Researcher: The target is a UPF0033 domain-containing protein from Treponema, possibly just one domain of it: MEDYTVDARGLSCPEPVVRTKKAFDAHQNFTVLVDNETSKENVIRFCDKMKAKTAVSADGSDWKISVSK

The starting binder is a nanobody: EVQLVESGGGVVQPGGSLRLSCAASGFTFTPELMYWYRQAAGIERELIASILSDGYTSYVDSVKGRFTISRDNSENTMYLQMNSLRAEDTGLYYCAAFAFASPYSPVLYMYWGQGTLVTVSS

Computed backbone of the complex, before any changes:
Amino acid sequence: MEDYTVDARGLSCPEPVVRTKKAFDAHQNFTVLVDNETSKENVIRFCDKMKAKTAVSADGSDWKISVSK
Amino acid sequence: EVQLVESGGGVVQPGGSLRLSCAASGFTFTPELMYWYRQAAGIERELIASILSDGYTSYVDSVKGRFTISRDNSENTMYLQMNSLRAEDTGLYYCAAFAFASPYSPVLYMYWGQGTLVTVSS
């Protein structure tokens, strides 16, 4: 794992996906933090379209999305 | 309804140039993430270039230095300038966008155009 984390909590759509795209271009593995279900779903949907794998875990009311290419 | 329409494909000799256009219409908001994909015969569609509304661009290695993606947000149009074309660049080129379907939902979906054919042959 490359230790890269994208903190997208507090951001409104589409900014979490924008930040995820930039991380996707620079890293083989990274984590995205989001604080709402819509951001979680959009980030996952983006990753699926980019043929990346995701693993989602809840962290209280937040979500942690592990992405691997 | 939302549409992406590609144009500018054609037949060109190796070393030549083409400029593809993608007109986006029907979107309530300008798509934040737009892409060019290509598909050669017998191969899965591959992403080759990306552009975000803030001007961020990225390319796969096989096209870096030869292809330039750009967009004109005021006209909702994306472009792909293709220089130094090679036989392996032959394929169907698709415009794609990851964008809102509705002003009332913040859900992003992938939209595709119909493709424009590029043939590089002598």
């Amino acid at each position: 794992m490359e230790d890269y984390t994208v903190d997208a909590r507090g951001l409104s759509c589409p900014e979490p996906v924008v930040r995820t795209k930039k991380a996707f271009d620079a890293h083989q593995n990274f984590t995205v933090l989001v604080d709402n279900e819509t951001s979680k779903e959009n980030v996952i949907r983006f990753c699926d379209k980019m043929k990346a794998k995701t693993a989602v875990s809840a962290d209280g009311s937040d979500w942690k999305i592990s992405v691997s290419k | 309804e939302v549409q992406l329409v590609e144009s500018g494909g054609g037949v060109v000799q190796p070393g030549g140039s083409l400029r593809l256009s993608c007109a986006a219409s029907g979107f309530t908001f300008t798509p934040e993430l737009m892409y060019w994909y290509r598909q050669a015969a017998g191969i899965e569609r591959e992403l080759i270039a990306s552009i975000l509304s803030d001007g961020y661009t990225s390319y796969v290695d096989s096209v870096k230095g030869r292809f330039t993606i750009s967009r004109d947000n005021s006209e909702n149009t994306m472009y792909l300038q293709m220089n130094s074309l090679r036989a392996e660049d032959t394929g169907l080129y698709y415009c794609a966008a990851f964008a809102f379907a509705s002003p009332y939902s913040p859900v992003l979906y992938m939209y595709w155009g119909q493709g424009t054919l590029v043939t590089v042959s002598s």

Where does it sit?

Modeller: On helices carrying target V17, V18, K21, K22, D25, T38, N42, R45, F46, K49 and M50, and loops carrying C13, P14 and K51. Numbering is sequential along each chain, not by antibody convention. All structures and binding effects here are computed, not measured.

Researcher: What about D54->E + Y56->H + F98->T + P106->F in the binder? D54 pairs with target K22, Y56 touches K22 and D25, F98 meets V17, R45 and F46, and P106 contacts C13, T38 and N42.

Modeller: This mutant scores far below the start. No reliable pose emerges, and no single substitution can be blamed.

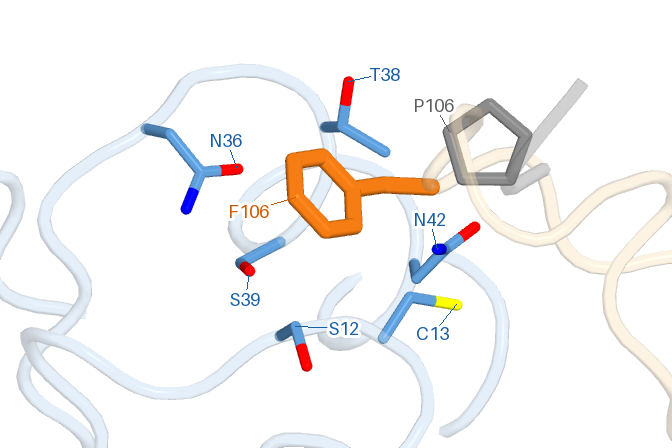
P106->F is overlaid on the earlier pose near target C13, T38 and N42, with the old side chain gray, the new orange and target residues blue. Only one of the repeated predictions is pictured each time, with dashes for its possible hydrogen bonds; the text goes by what most predictions agree on, which may be fewer bonds.

Researcher: And P106->L alone? The proline rests against target C13 and T38, with a backbone hydrogen bond to N42.

Modeller: Predicted binding is about unchanged, so proline stays. Leucine keeps C13 and the backbone bond, suggesting the lost T38 contact matters little.

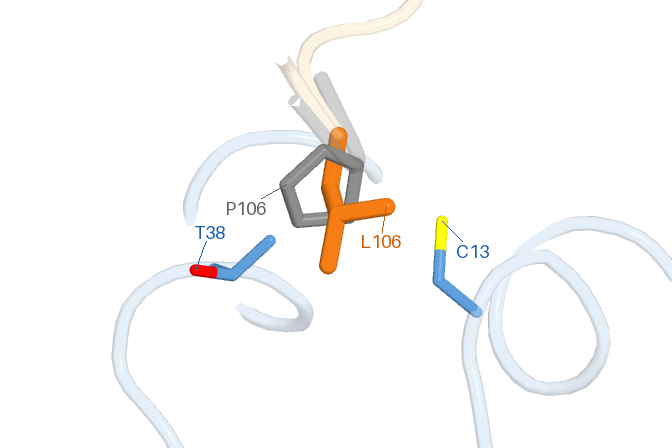
P106->L is shown beside target C13 and T38.

Researcher: What of E32->R + L52->F + F98->W + M110->L? E32 touches target P14, L52 meets K21 and K22, F98 covers V17, R45 and F46, and M110 reaches K49.

Modeller: Together they are predicted to impair binding severely. The binder's placement becomes uncertain, so contacts cannot explain why.

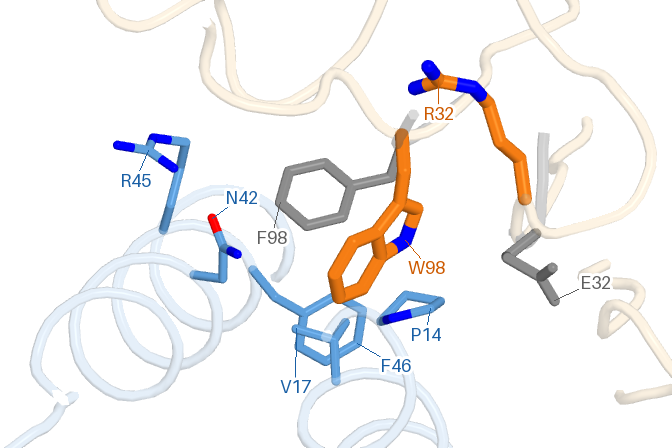
F98->W and E32->R are overlaid on the earlier pose near target P14, V17, R45 and F46.

Researcher: S58 in CDR2 hydrogen-bonds to target K21 and D25. What does S58->D do?

Modeller: It scores about level with the start and is not kept. Aspartate loses both bonds and lies against the like-charged D25, so those bonds appear dispensable.

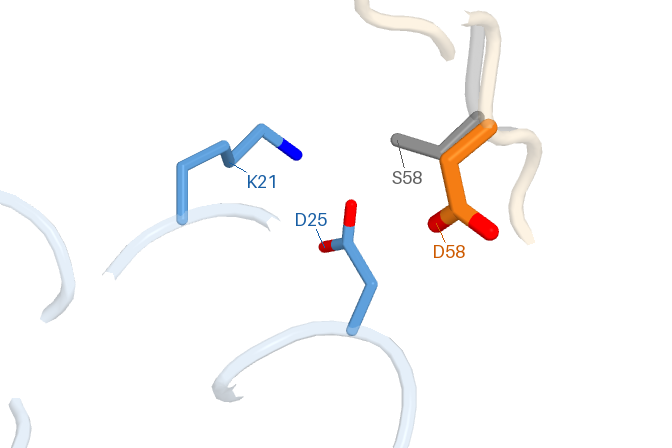
S58->D is shown with target K21 and D25.

Researcher: Consider L33->F + Y56->G + L108->F + M110->L. L33 touches target V17 and K21, Y56 meets K22 and D25, L108 contacts C13, V17, N42 and R45, and M110 meets K49.

Modeller: The mutant scores far below the start, without a dependable pose. Removing the tyrosine ring may contribute, but its effect is not isolated.

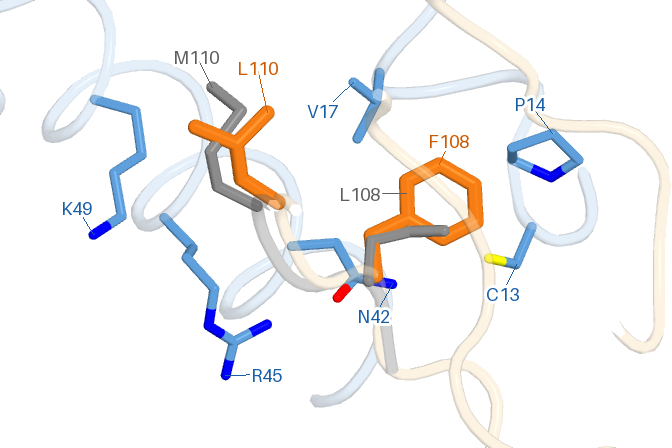
L108->F and M110->L are overlaid on the earlier pose near target C13, V17, N42 and K49.

Researcher: F100 in CDR3 lies against target C13 and P14. How does F100->R fare?

Modeller: It is predicted to improve binding, making this the best design so far. Arginine only grazes C13, while binder Y109 now rests on target R45. The benefit may therefore be indirect, through an adjustment of the loop.

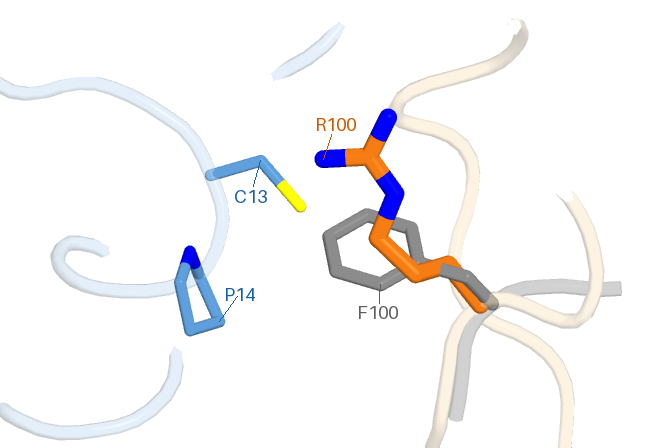
F100->R is shown beside target C13 and P14.

Researcher: On that background, what about Y56->K? The tyrosine lies against target K22 and D25 and hydrogen-bonds to D25.

Modeller: It scores far below the best design so far, with no trustworthy pose. Lysine could in principle pair with D25, but it lacks the flat ring and may repel K22.

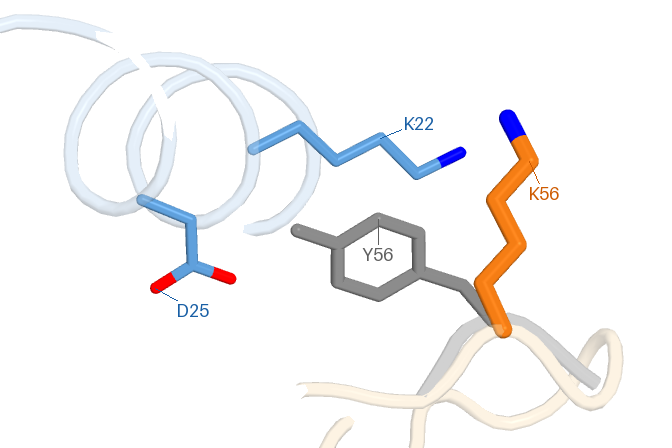
Y56->K is overlaid on the earlier pose beside target K22 and D25.

Researcher: And Y35->H + P106->Q + Y109->D + M110->W? Y35 grazes target K21 and F46, P106 contacts C13, T38 and N42, Y109 meets R45, and M110 touches K49.

Modeller: This mutant scores above the best design so far, and all four substitutions carry forward. W110 lies against target F46 and K49 and hydrogen-bonds to the R45 backbone. Q106 keeps C13 and N42, while H35 and D109 make only glancing contact. Binder L33, R100 and W112 gain contacts with F46, C13 and K49, respectively. Tryptophan's broad ring and NH donor plausibly help, though the gain belongs to the set.

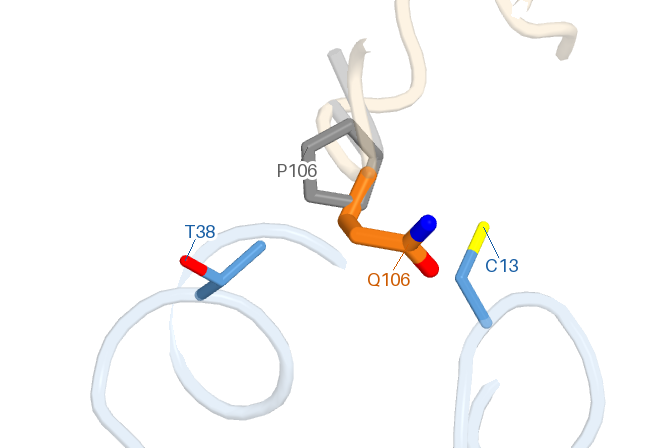
P106->Q is shown with target C13 and T38.

Researcher: What about H35->Y + Q106->P + D109->P + W110->M, replacing the four residues whose contacts you just described?

Modeller: That is predicted to impair binding greatly, so it is dropped. M110 touches only target K49, and the contacts of binder L33 with F46, F98 with V17 and W112 with K49 disappear. Losing tryptophan could explain this, but proline at 109 might also strain CDR3.

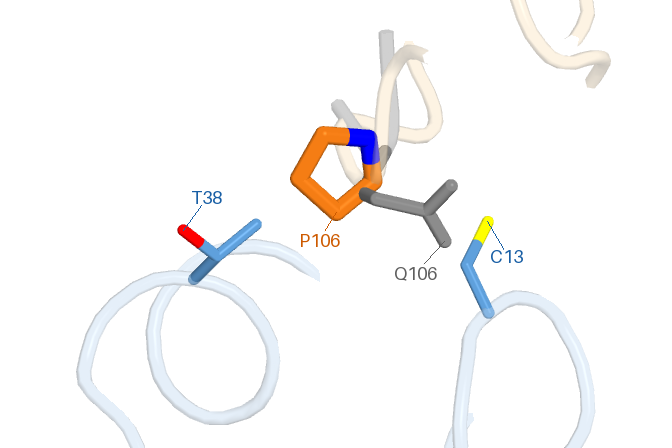
Q106->P is shown with target C13 and T38.

Researcher: L33 in CDR1 now touches target V17, K21 and F46. What does L33->W do?

Modeller: It scores below the best design so far. Tryptophan reaches V18 and keeps K21 but leaves V17 and F46, and binder S50 and L52 lose their K21 contacts. Despite gains elsewhere, the ring may be too bulky here.

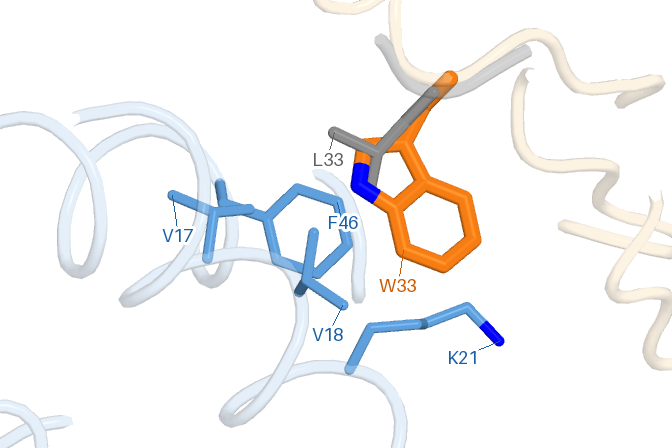
L33->W is shown among target V17, V18, K21 and F46.

Researcher: Take L33->F + S58->R + R100->I + L108->N. L33 meets target V17, K21 and F46, S58 bonds to K21 and D25, R100 touches C13, and L108 contacts C13, V17, N42 and R45.

Modeller: The combination is predicted to impair binding sharply, and the binder cannot be placed reliably. A polar residue beside V17 or an arginine near K21 might be responsible.

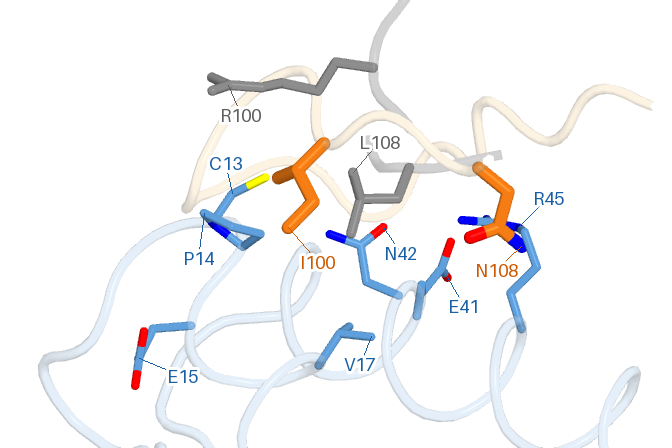
L108->N and R100->I are overlaid on the earlier pose near target C13, P14, V17 and N42.

Researcher: E32 rests on target P14. What about E32->D?

Modeller: Predicted binding hardly moves, and glutamate stays. Aspartate still touches P14, so the extra length seems unimportant.

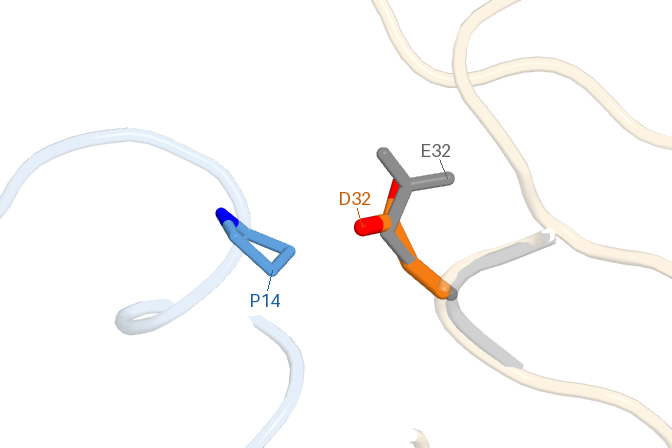
E32->D is shown beside target P14.

Researcher: And L108->H? The leucine sits against target C13, V17 and N42, with backbone hydrogen bonds to N42 and R45.

Modeller: This scores below the best design so far. Histidine keeps the backbone bonds but loses V17, and binder R100 leaves C13. A nonpolar side chain probably suits V17 better.

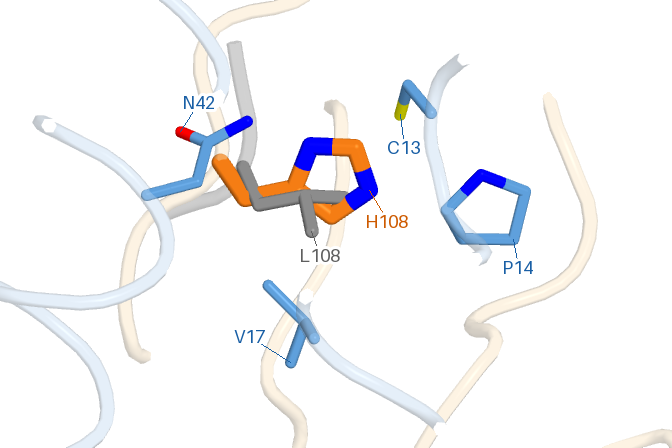
L108->H is shown among target C13, P14, V17 and N42.

Researcher: What of S50->R + Y56->F + V107->D + D109->E? S50 hydrogen-bonds to target K21 and Y56 to D25, while V107 skims T38, N42 and R45, and D109 skims R45.

Modeller: The mutant scores far below the best design so far and has no settled pose. Arginine may crowd and repel K21, and phenylalanine lacks the hydroxyl for D25, but neither effect is isolated.

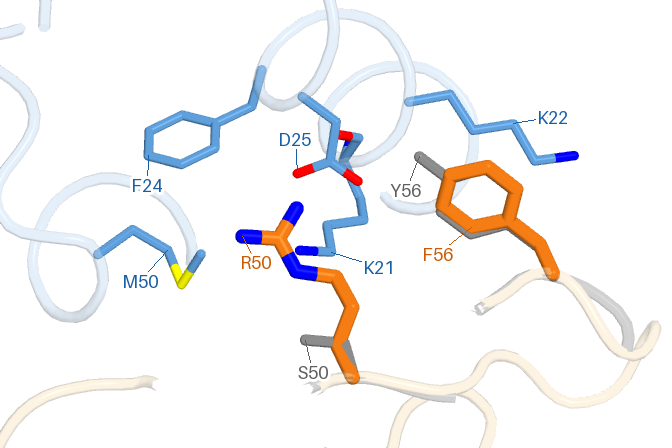
S50->R and Y56->F are overlaid on the earlier pose near target K21, K22 and D25.

Researcher: How about L33->F alone, where leucine touches target V17, K21 and F46?

Modeller: It is predicted to improve binding and is kept. Phenylalanine holds V17 and F46 and trades K21 for V18. Binder Y37 gains a hydrogen bond to the target K49 backbone, and D109 and W110 settle against target R45. Those three gains also came with tryptophan at 33, so the difference is probably phenylalanine's fit on the hydrophobic patch. The earlier combinations containing it gave no sign of this benefit.

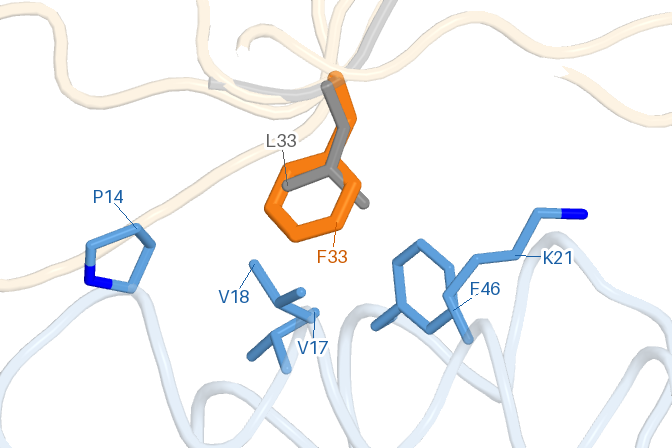
L33->F is shown among target V17, V18, K21 and F46.

Researcher: L52 in CDR2 leans on target K21. What does L52->P do?

Modeller: It scores far below the best design so far. Proline makes no lasting contact, and binder S50, D54 and Y56 lose their polar links to K21, K22 and D25. Its constrained backbone probably distorts CDR2.

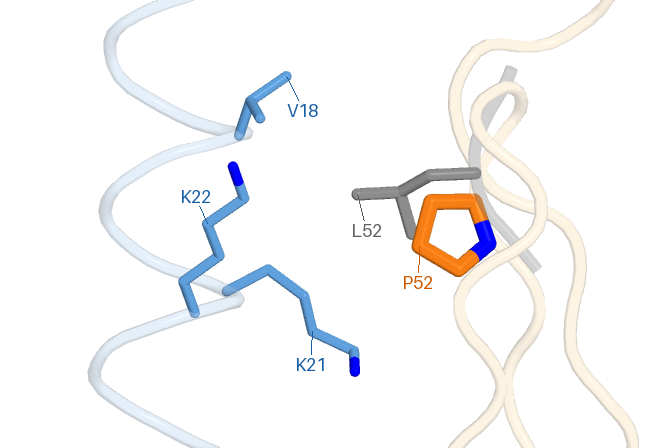
L52->P is shown near target V18, K21 and K22.

Researcher: And F98->E, where the ring covers target V17, R45 and F46?

Modeller: The substitution is predicted to impair binding. Glutamate only brushes V17 and F46 and forms no salt bridge with target R45, whose backbone bond to binder W110 is lost. This spot seems to need nonpolar bulk more than opposite charge.

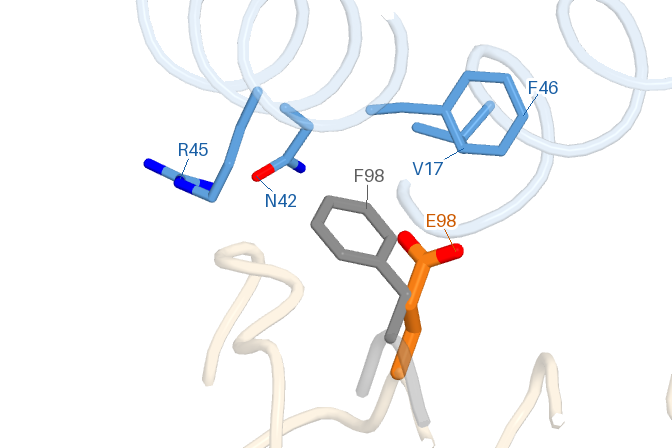
F98->E is shown among target V17, N42, R45 and F46.

Researcher: W110 now touches target R45, F46, K49 and M50 and bonds to the R45 backbone. What about W110->D?

Modeller: That mutant scores far below the best design so far. Aspartate forms a salt bridge with K49 but loses the other partners, and binder Y37, R45 and S50 lose hydrogen bonds to the target. One charge pair apparently cannot replace the ring's broad contact.

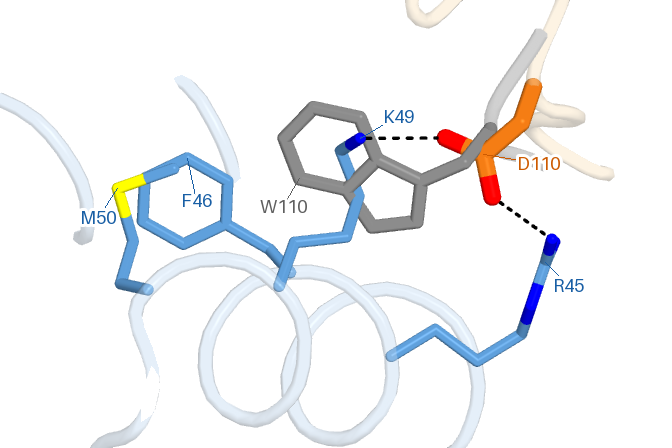
W110->D is shown with target R45, F46, K49 and M50.

Researcher: Which design is best overall?

Modeller: The one carrying L33->F + Y35->H + F100->R + P106->Q + Y109->D + M110->W. It scores far above the start, with a confidently predicted interface.

Its sequence is: EVQLVESGGGVVQPGGSLRLSCAASGFTFTPEFMHWYRQAAGIERELIASILSDGYTSYVDSVKGRFTISRDNSENTMYLQMNSLRAEDTGLYYCAAFARASPYSQVLDWYWGQGTLVTVSS

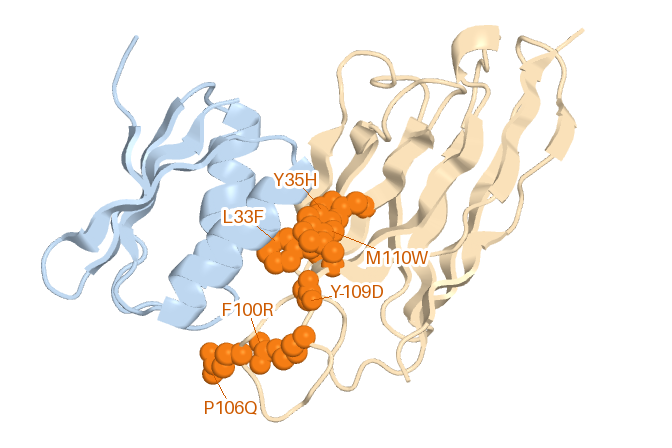
The final complex has the target pale blue and the binder pale orange, with side chains that differ from the start as orange spheres.

Researcher: What does this target want from a binder?

Modeller: The predictions favor well-fitted hydrophobic side chains around target V17, V18 and F46: phenylalanine at binder positions 33 and 98, and leucine at 108. They favor tryptophan at 110, spanning target R45, F46, K49 and M50.

Beside that patch, they favor an intact CDR2, with S50 and L52 on target K21, acidic D54 on K22, and Y56 offering a ring and hydroxyl to D25. Backbone bonds from binder 106 and 108 hold target N42, while framework Y37, E44 and L47 meet K49, K51 and M50. Arginine is preferred over phenylalanine at binder 100, for unclear reasons, and positions 32, 58 and 106 tolerate some change.

The predictions disfavor acids at 98 or 110 despite the nearby positive charges, histidine at 108, lysine at 56, proline at 52 and a ring as large as tryptophan at 33.